The target is a DUF2316 family protein from Lactobacillaceae.

Target sequence: MSLNFLERKRTSKELKSNFELLGKSSKEVAVALGTNEDKINDILNLKNAKMEDPWILKNYMDTEIRKNGKEPIKYSKLVGNHENYYFLDIDYINGKKIE

Starting nanobody, numbered sequentially rather than by an antibody scheme: QVQLVESGGGSVQPGGSLRLSCVVSGYILGGLIIGWFRQVPGKGLEWVSGIAGSTGKTYYADSVKGRFTISQDNAKNTVYLQMNSLKPEDTAMYYCAAEFGFFPGGGEFEYWGKGTQVTVSS

Here is the predicted structure of the unmutated complex.
């Protein structure tokens, strides 16, 4: 079992924890992001997702959690400004929609 | 599990062309960074080319710039390496490899194909 696999499993747990803290249904989140519930569930598990999708979901959840007066649970790997990673499509992430 | 299967290798004369294919299963290309590597007998593994599956942005080693083109077909979940103006020095076993592009990595590719042989000789 690779260290990268463990890091992905940890990140999936962190996404799910923030999803719970968010207090919205997968349907509500899917509507907000222009996608469907299956896609949201896939992203929460890092399953068959575009590399930008976890960043889009994370950013949405962070914003909505803070609007409710709470602080997001800390991430181990989805950290820093996504604009610093050369392989990510920054314009797609800033569009705040999951295709 | 991500699996990678290369094809398209073979024997050609110097100046010839080949197109390698890397069929990816178990994950969409948009989540992956795909690389081509090659190994010449008696030498270490050499990175040749890469593509970020989400953006389609391409990268090349200096030794192949202008001769090789990496591309992708998302509908077939396949990455290609078009190799033109082949030289005897390009003779090697060619491997495609993949890593996830979600967050910073050390450039360590997690999944590897079994390789396809390219031989360039007179």
């Amino acid at each position: 079992m690779s260290l990268n696999f463990l890091e992905r499993k940890r990140t999936s747990k962190e996404l799910k924890s923030n999803f719970e803290l968010l207090g919205k249904s997968s349907k509500e989140v899917a509507v907000a992001l222009g996608t469907n519930e299956d896609k949201i569930n896939d992203i929460l598990n890092l399953k068959n997702a575009k590399m930008e999708d976890p960043w889009i979901l994370k950013n949405y959840m962070d914003t909505e959690i803070r609007k409710n007066g709470k602080e997001p649970i800390k991430y181990s790997k989805l950290v820093g400004n996504h604009e610093n990673y050369y392989f990510l499509d920054i314009d797609y992430i800033n569009g705040k929609k999951i295709e | 599990q991500v699996q990678l299967v290369e094809s398209g290798g073979g024997s050609v004369q110097p100046g010839g062309s080949l197109r390698l294919s890397c069929v990816v299963s178990g994950y969409i290309l948009g989540g992956l960074i795909i690389g081509w590597f090659r190994q010449v007998p008696g030498k270490g593994l050499e990175w040749v080319s890469g593509i970020a599956g989400s953006t389609g942005k391409t990268y090349y080693a200096d030794s192949v710039k202008g001769r090789f083109t990496i591309s992708q077909d998302n509908a077939k979940n396949t990455v290609y390496l078009q190799m033109n103006s082949l030289k005897p020095e390009d003779t090697a076993m060619y491997y495609c490899a993949a890593e996830f592009g979600f967050f910073p990595g050390g450039g360590e590719f997690e999944y590897w194909g079994k390789g396809t042989q390219v031989t360039v000789s007179s």

All structures and effects on binding described here are computed predictions, not laboratory measurements.

## Step 1: G101P

The CDR3 mutation G101P is predicted to weaken binding greatly. The binder's glycine only grazes target M51, F87 and L88, yet with proline the complex cannot be modelled reliably. The loop may need glycine's small size or backbone freedom.

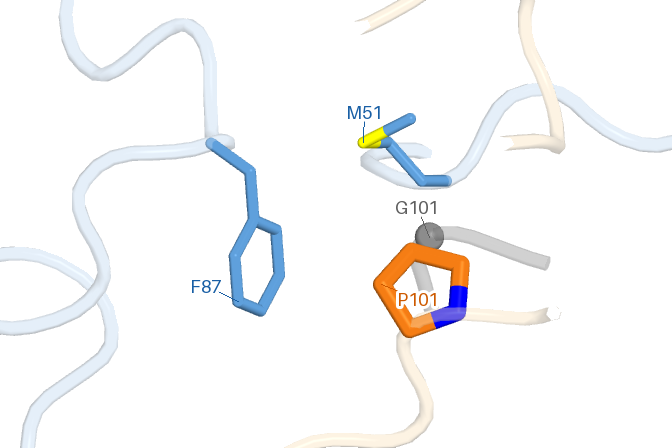
G101P beside target M51 and F87, with the old side chain in gray, the new one in orange and target residues in blue. Only one of the repeated predictions is pictured each time, with dashes for its possible hydrogen bonds; the text follows the consensus of the predictions, so the two can differ.

## Step 2: Y27M

Y27M, in CDR1, gives a far poorer predicted binder. The tyrosine lies against the target loop from L46 to A49 and hydrogen-bonds to the backbone of L46, N48 and A49. Methionine has neither ring nor hydroxyl, which may be why the variant finds no dependable placement.

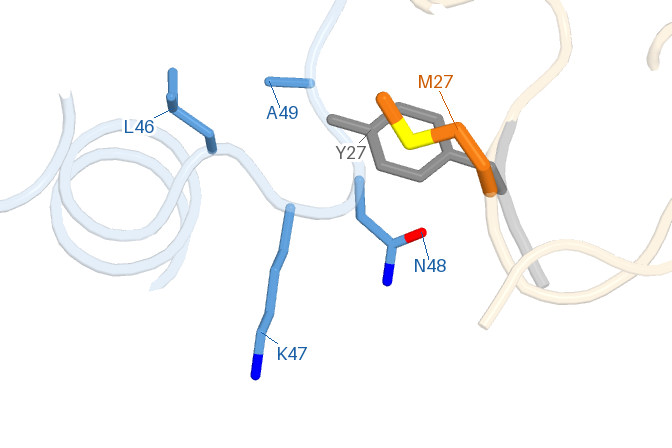
Y27M with target L46, K47, N48 and A49.

## Step 3: A52G

With A52G in CDR2, the modelled interface improves, and this design becomes the running best. The alanine brushes target F87, whereas glycine makes no lasting contact. The contacts do not explain the gain, although removing a methyl group might let CDR2 settle more comfortably.

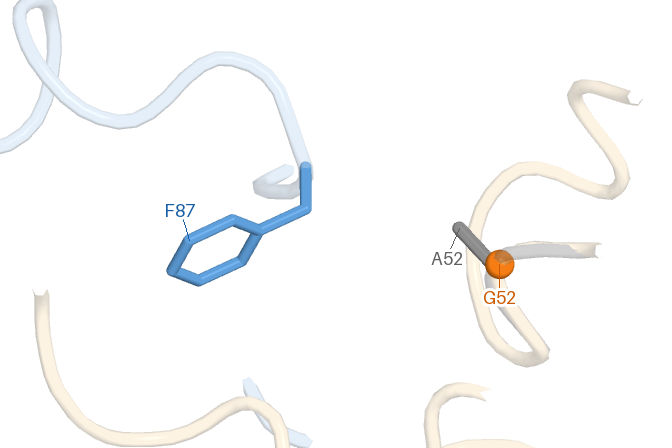
A52G next to target F87.

## Step 4: Y27F

Y27F is expected to hurt binding. The ring still rests on target L46, K47 and N48, but the contact with A49 and the hydrogen bonds to the target backbone disappear. Since the two side chains differ only by a hydroxyl, that group appears to help fasten CDR1 to this loop.

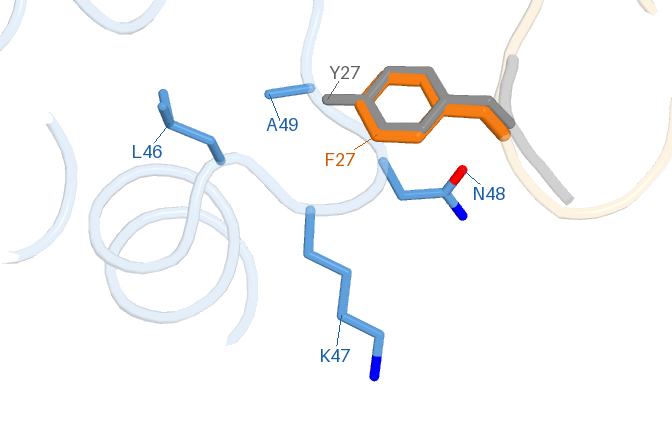
Y27F alongside target residues L46 to A49.

## Step 5: S54G, P104S and E110A

Combining S54G in CDR2 with P104S and E110A in CDR3 is predicted to weaken binding. Binder position 54 gives up its contact with target M51 and its hydrogen bond to E52, while position 104 now only skims target Y85. A110 touches target N4 but cannot keep glutamate's hydrogen bond to S2 or salt bridge with R8. Elsewhere, binder K57 gains contacts with target F87 and L88, and binder E108 approaches the like-charged target E7. The lost polar bonds are a plausible cause, but no mutation is isolated.

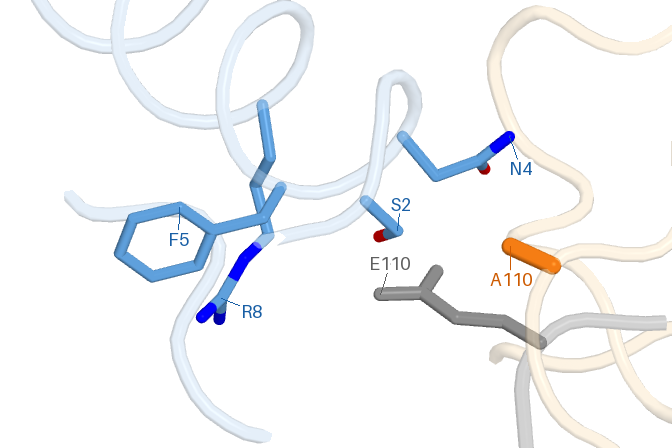
E110A among target S2, N4, F5 and R8.

## Step 6: G30Q, F100Q and E108Q

The modelled interface deteriorates sharply under G30Q in CDR1 and F100Q and E108Q in CDR3. Beforehand, binder G30 forms a main-chain hydrogen bond with target M51, F100 leans on target R8, and E108 hardly reaches target N4. The variant has no trustworthy bound arrangement, so the loss cannot be traced to one glutamine.

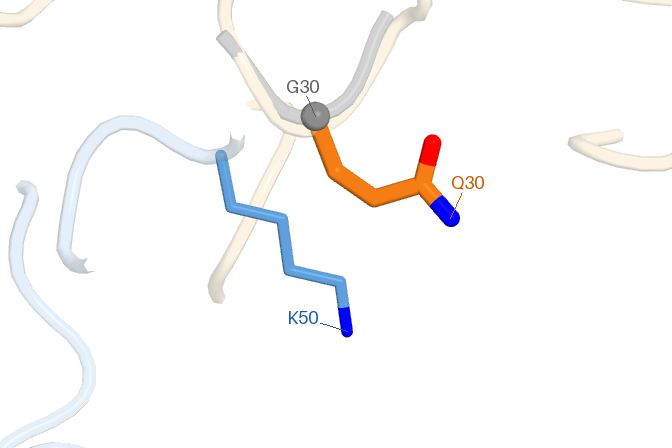
G30Q near target K50.

## Step 7: G31Y

G31Y makes the nanobody a poorer predicted binder. This CDR1 glycine lightly touches target A49, K50 and M51, and tyrosine presses more fully against N48, A49 and K50. However, binder Y27 loses its hydrogen bond to target L46 and its packing against L46 and K47. The added ring seems to gain contact at the expense of an existing anchor.

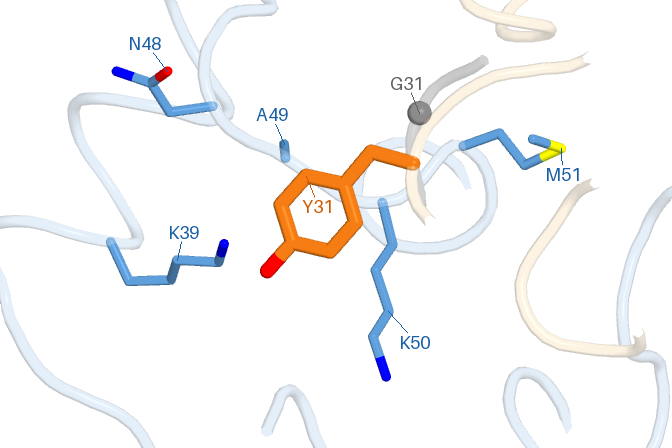
G31Y with target K39 and N48 to M51.

## Step 8: I28N, G101E and Y111D

Together, I28N in CDR1 and G101E and Y111D in CDR3 are expected to hurt binding severely. In the running best, I28 covers target N48 to K50, G101 sits near target M51, F87 and L88, and Y111 hydrogen-bonds to target R8. No reliable complex emerges afterwards. A charge at position 101 would plausibly suit those nonpolar neighbours badly, though the other mutations may contribute.

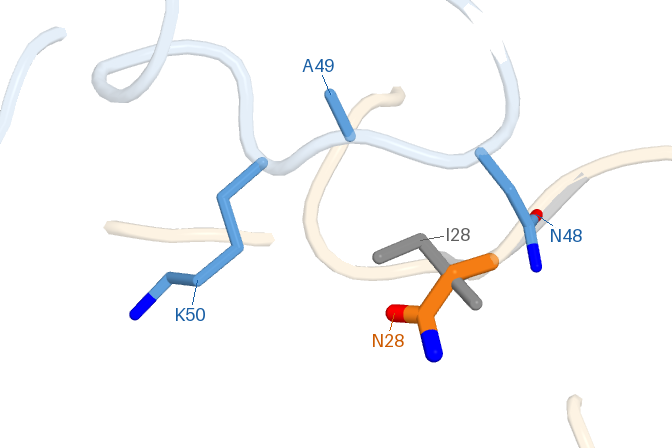
I28N with target N48, A49 and K50, the variant superimposed on the earlier design's pose.

## Step 9: I28T, G30I and E108I

I28T, G30I and E108I yield a much poorer predicted binder. Binder T28 keeps the backbone hydrogen bond to target N48 but no longer covers A49 or K50. Binder I30 retains the main-chain bond to target M51 and adds contact with K50, while I108 loses a faint contact with target N4. Further away, binder E110 loses its bonds to target S2 and R8, turning to L3, and binder Y111 also releases R8. This disruption may matter more than the local changes, but its source is unresolved.

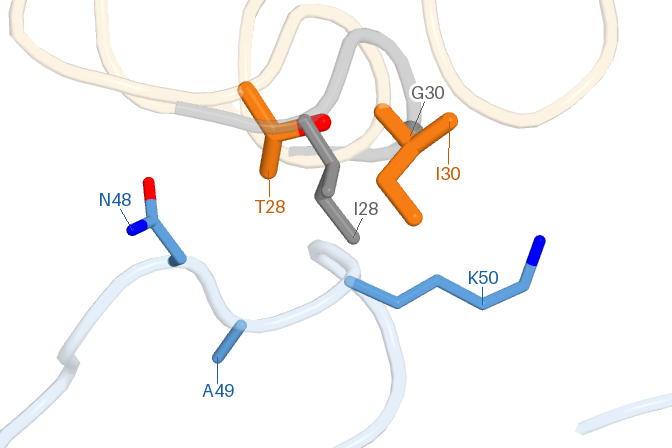
I28T and G30I beside target N48, A49 and K50.

## Step 10: I28T, T55G and F109Y

I28T, T55G and F109Y, one in each CDR, are predicted to strengthen binding, and all join A52G in the running best. T28 again holds only target N48. Binder position 55 exchanges packing against target D89 for a backbone hydrogen bond to it, and position 109 has no persistent target contact before or after. Binder K57 now lies against target F87 and bonds to the L88 backbone, although binder Y111 loses its bond to target R8. A closer fit of CDR2 could account for the gain, but the credit belongs to the set.

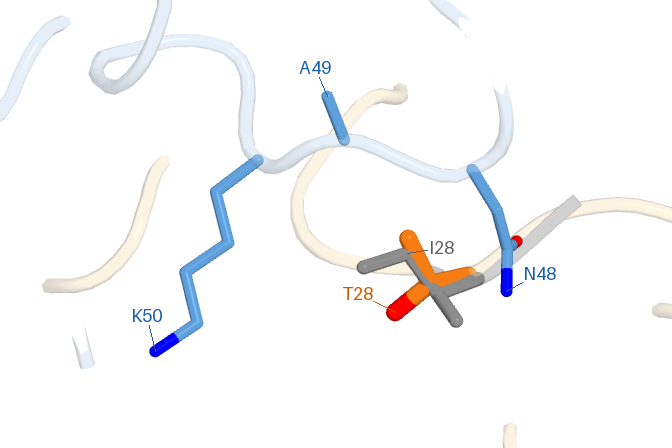
I28T with target N48, A49 and K50.

## Step 11: P104S

P104S alone gives a better predicted binder and is carried forward. Proline rests against target Y85, which serine scarcely reaches, so added contact is not the explanation. Releasing proline's backbone constraint may ease the fit of CDR3. The result suggests that the loss in step 5 comes from the accompanying mutations, though the backgrounds differ.

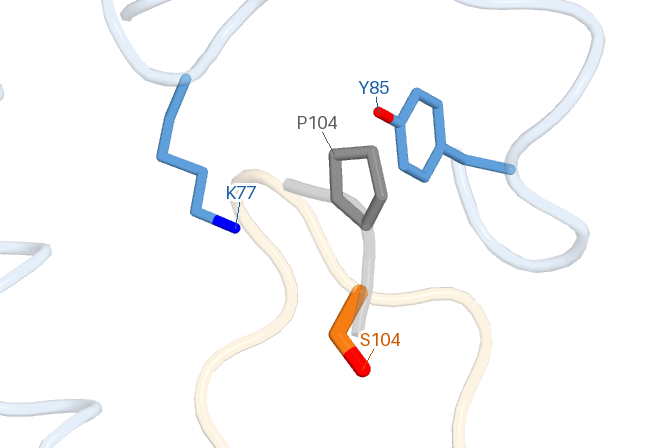
P104S near target K77 and Y85.

## Step 12: Y27R

The modelled interface deteriorates with Y27R. Arginine only grazes target K47 and N48 and reproduces none of tyrosine's hydrogen bonds to the target backbone. In CDR2, binder S54 and G55 also lose their backbone bonds to target E52 and D89. Arginine has hydrogen-bond donors, but apparently cannot position them as the rigid phenol does.

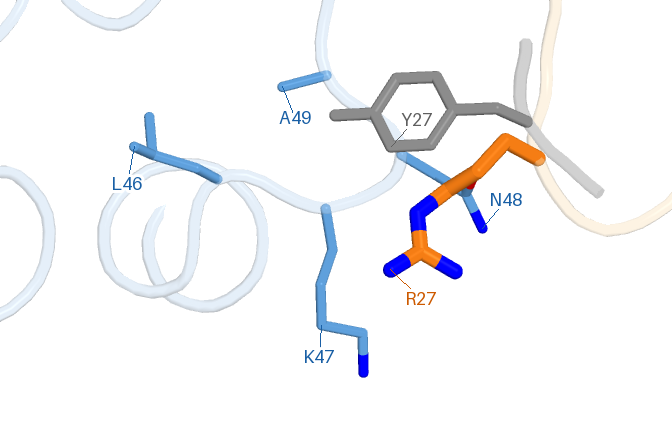
Y27R beside target residues L46 to A49.

## Step 13: F100D

F100D is predicted to weaken binding greatly. Phenylalanine lies against target R8, whereas aspartate forms a salt bridge with it and touches N4. Meanwhile, binder Y27, T28 and F102 lose hydrogen bonds to target A49, N48 and W55, respectively. The ring may help seat the whole interface in a way that a complementary charge does not.

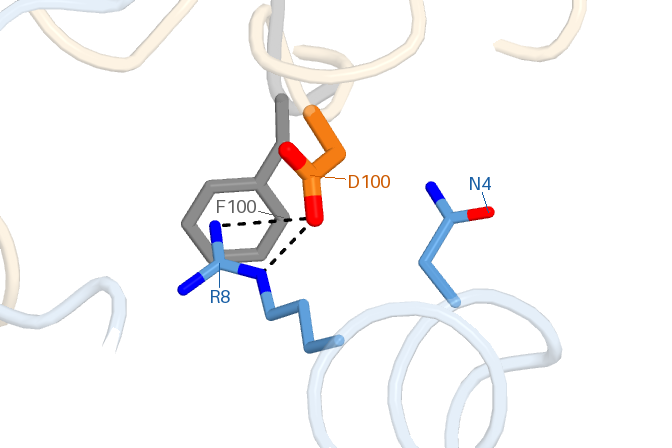
F100D with target N4 and R8.

## Step 14: Y27R, F103H and G105H

Y27R with the CDR3 mutations F103H and G105H produces a far poorer predicted binder. Binder R27 loses tyrosine's loop contacts and approaches target R8, another positive charge. Binder F103 spans target E7, R8, T11, K77 and L78, but the smaller, more polar histidine retains only K77. Binder H105 settles against target Y85, which glycine merely brushes. The loss exceeds that of Y27R alone, suggesting a further cost from one or both histidines.

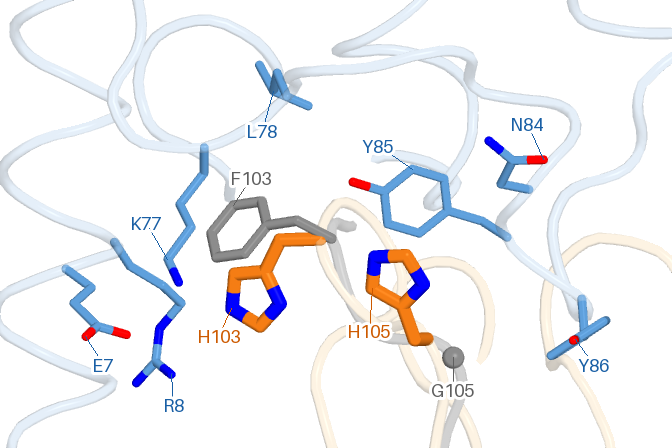
F103H and G105H among target E7, R8, K77, L78 and Y85.

## Step 15: I33T

The CDR1 mutation I33T is expected to hurt binding. Both side chains contact target F87, so no lost partner explains the result. Threonine probably offers that aromatic ring a smaller and less hydrophobic surface.

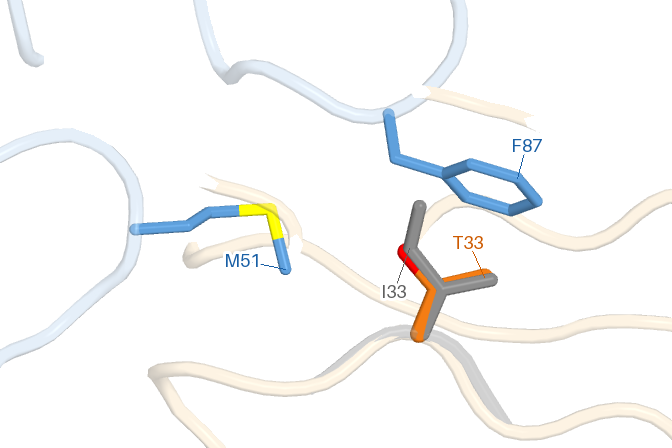
I33T beside target M51 and F87.

## Step 16: G53W

With G53W in CDR2, the modelled interface deteriorates markedly. Glycine lies just within reach of target M51, E52 and F87, and tryptophan, despite its size, only skims K50 and M51. Binder S54 loses its backbone bond to target E52 and its contact with Y92, and binder G55 releases target D89. The bulky ring seems to lever its neighbours away.

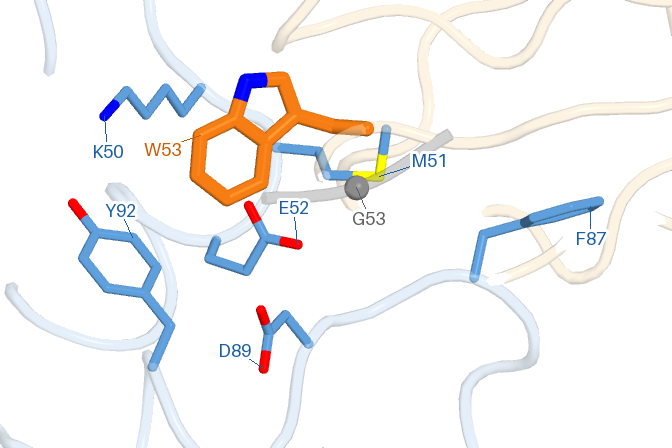
G53W with target K50, M51, E52, F87, D89 and Y92.

## Step 17: G53W, K57R and G105S

G53W, K57R and G105S are together predicted to weaken binding severely. In the running best, K57 engages target F87 and L88, while both glycines make only glancing contacts. The variant cannot be placed with confidence. G53W alone is already very costly, so the effects of the other mutations remain unknown.

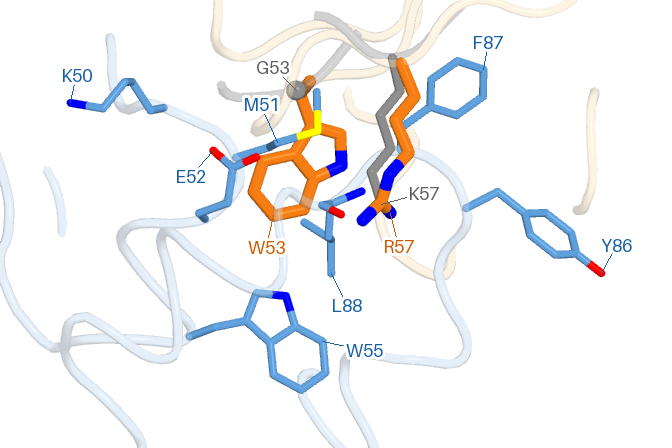
K57R and G53W near target M51, E52, F87 and L88, the variant superimposed on the earlier design's pose.

## The final design

The overall best is the design from step 11, which carries I28T, A52G, T55G, P104S and F109Y. It is a far better predicted binder than the starting nanobody, and its interface is modelled with confidence.

Final sequence: QVQLVESGGGSVQPGGSLRLSCVVSGYTLGGLIIGWFRQVPGKGLEWVSGIGGSGGKTYYADSVKGRFTISQDNAKNTVYLQMNSLKPEDTAMYYCAAEFGFFSGGGEYEYWGKGTQVTVSS

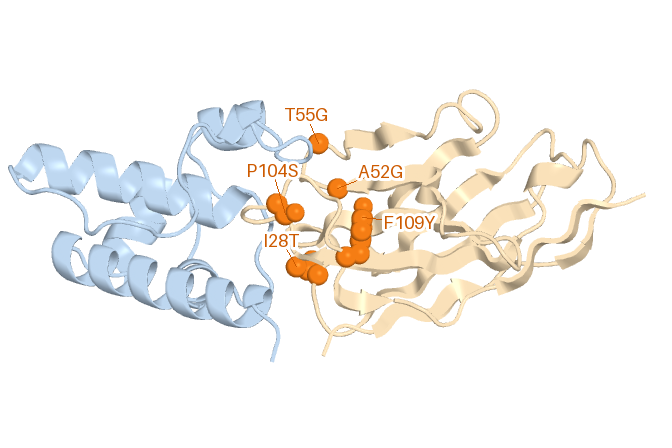
The final complex, with the target in pale blue, the binder in pale orange and side chains that differ from the start as orange spheres.

## What the target wants from a binder

In CDR1, the predictions favor tyrosine at position 27, bonded to the backbone of the target's L46 to A49 loop, over phenylalanine, methionine or arginine. Binder positions 28 and 30 add main-chain bonds to target N48 and M51, and hydrophobic isoleucine at 33 suits target F87.

In CDR3, they favor aromatic side chains around target R8. Binder F100 fares much better than aspartate. Binder F102 reaches target L46, A49, M51 and P54, F103 spans the target's E7 to T11 region and K77 and L78, and acidic E110 pairs with R8, although none of these three is tested alone.

In CDR2, small residues are favored, with glycine at 52 and 53 and, less certainly, at 55. Binder S54 and G55 bond to target E52 and D89, while binder K57 and Y59 hold target Y86 to L88.

The predictions argue against large rings at binder positions 31 and 53, and prefer glycine at 101 and serine at 104 to proline. Overall, they favor keeping the aromatic anchors and surrounding them with small, flexible residues.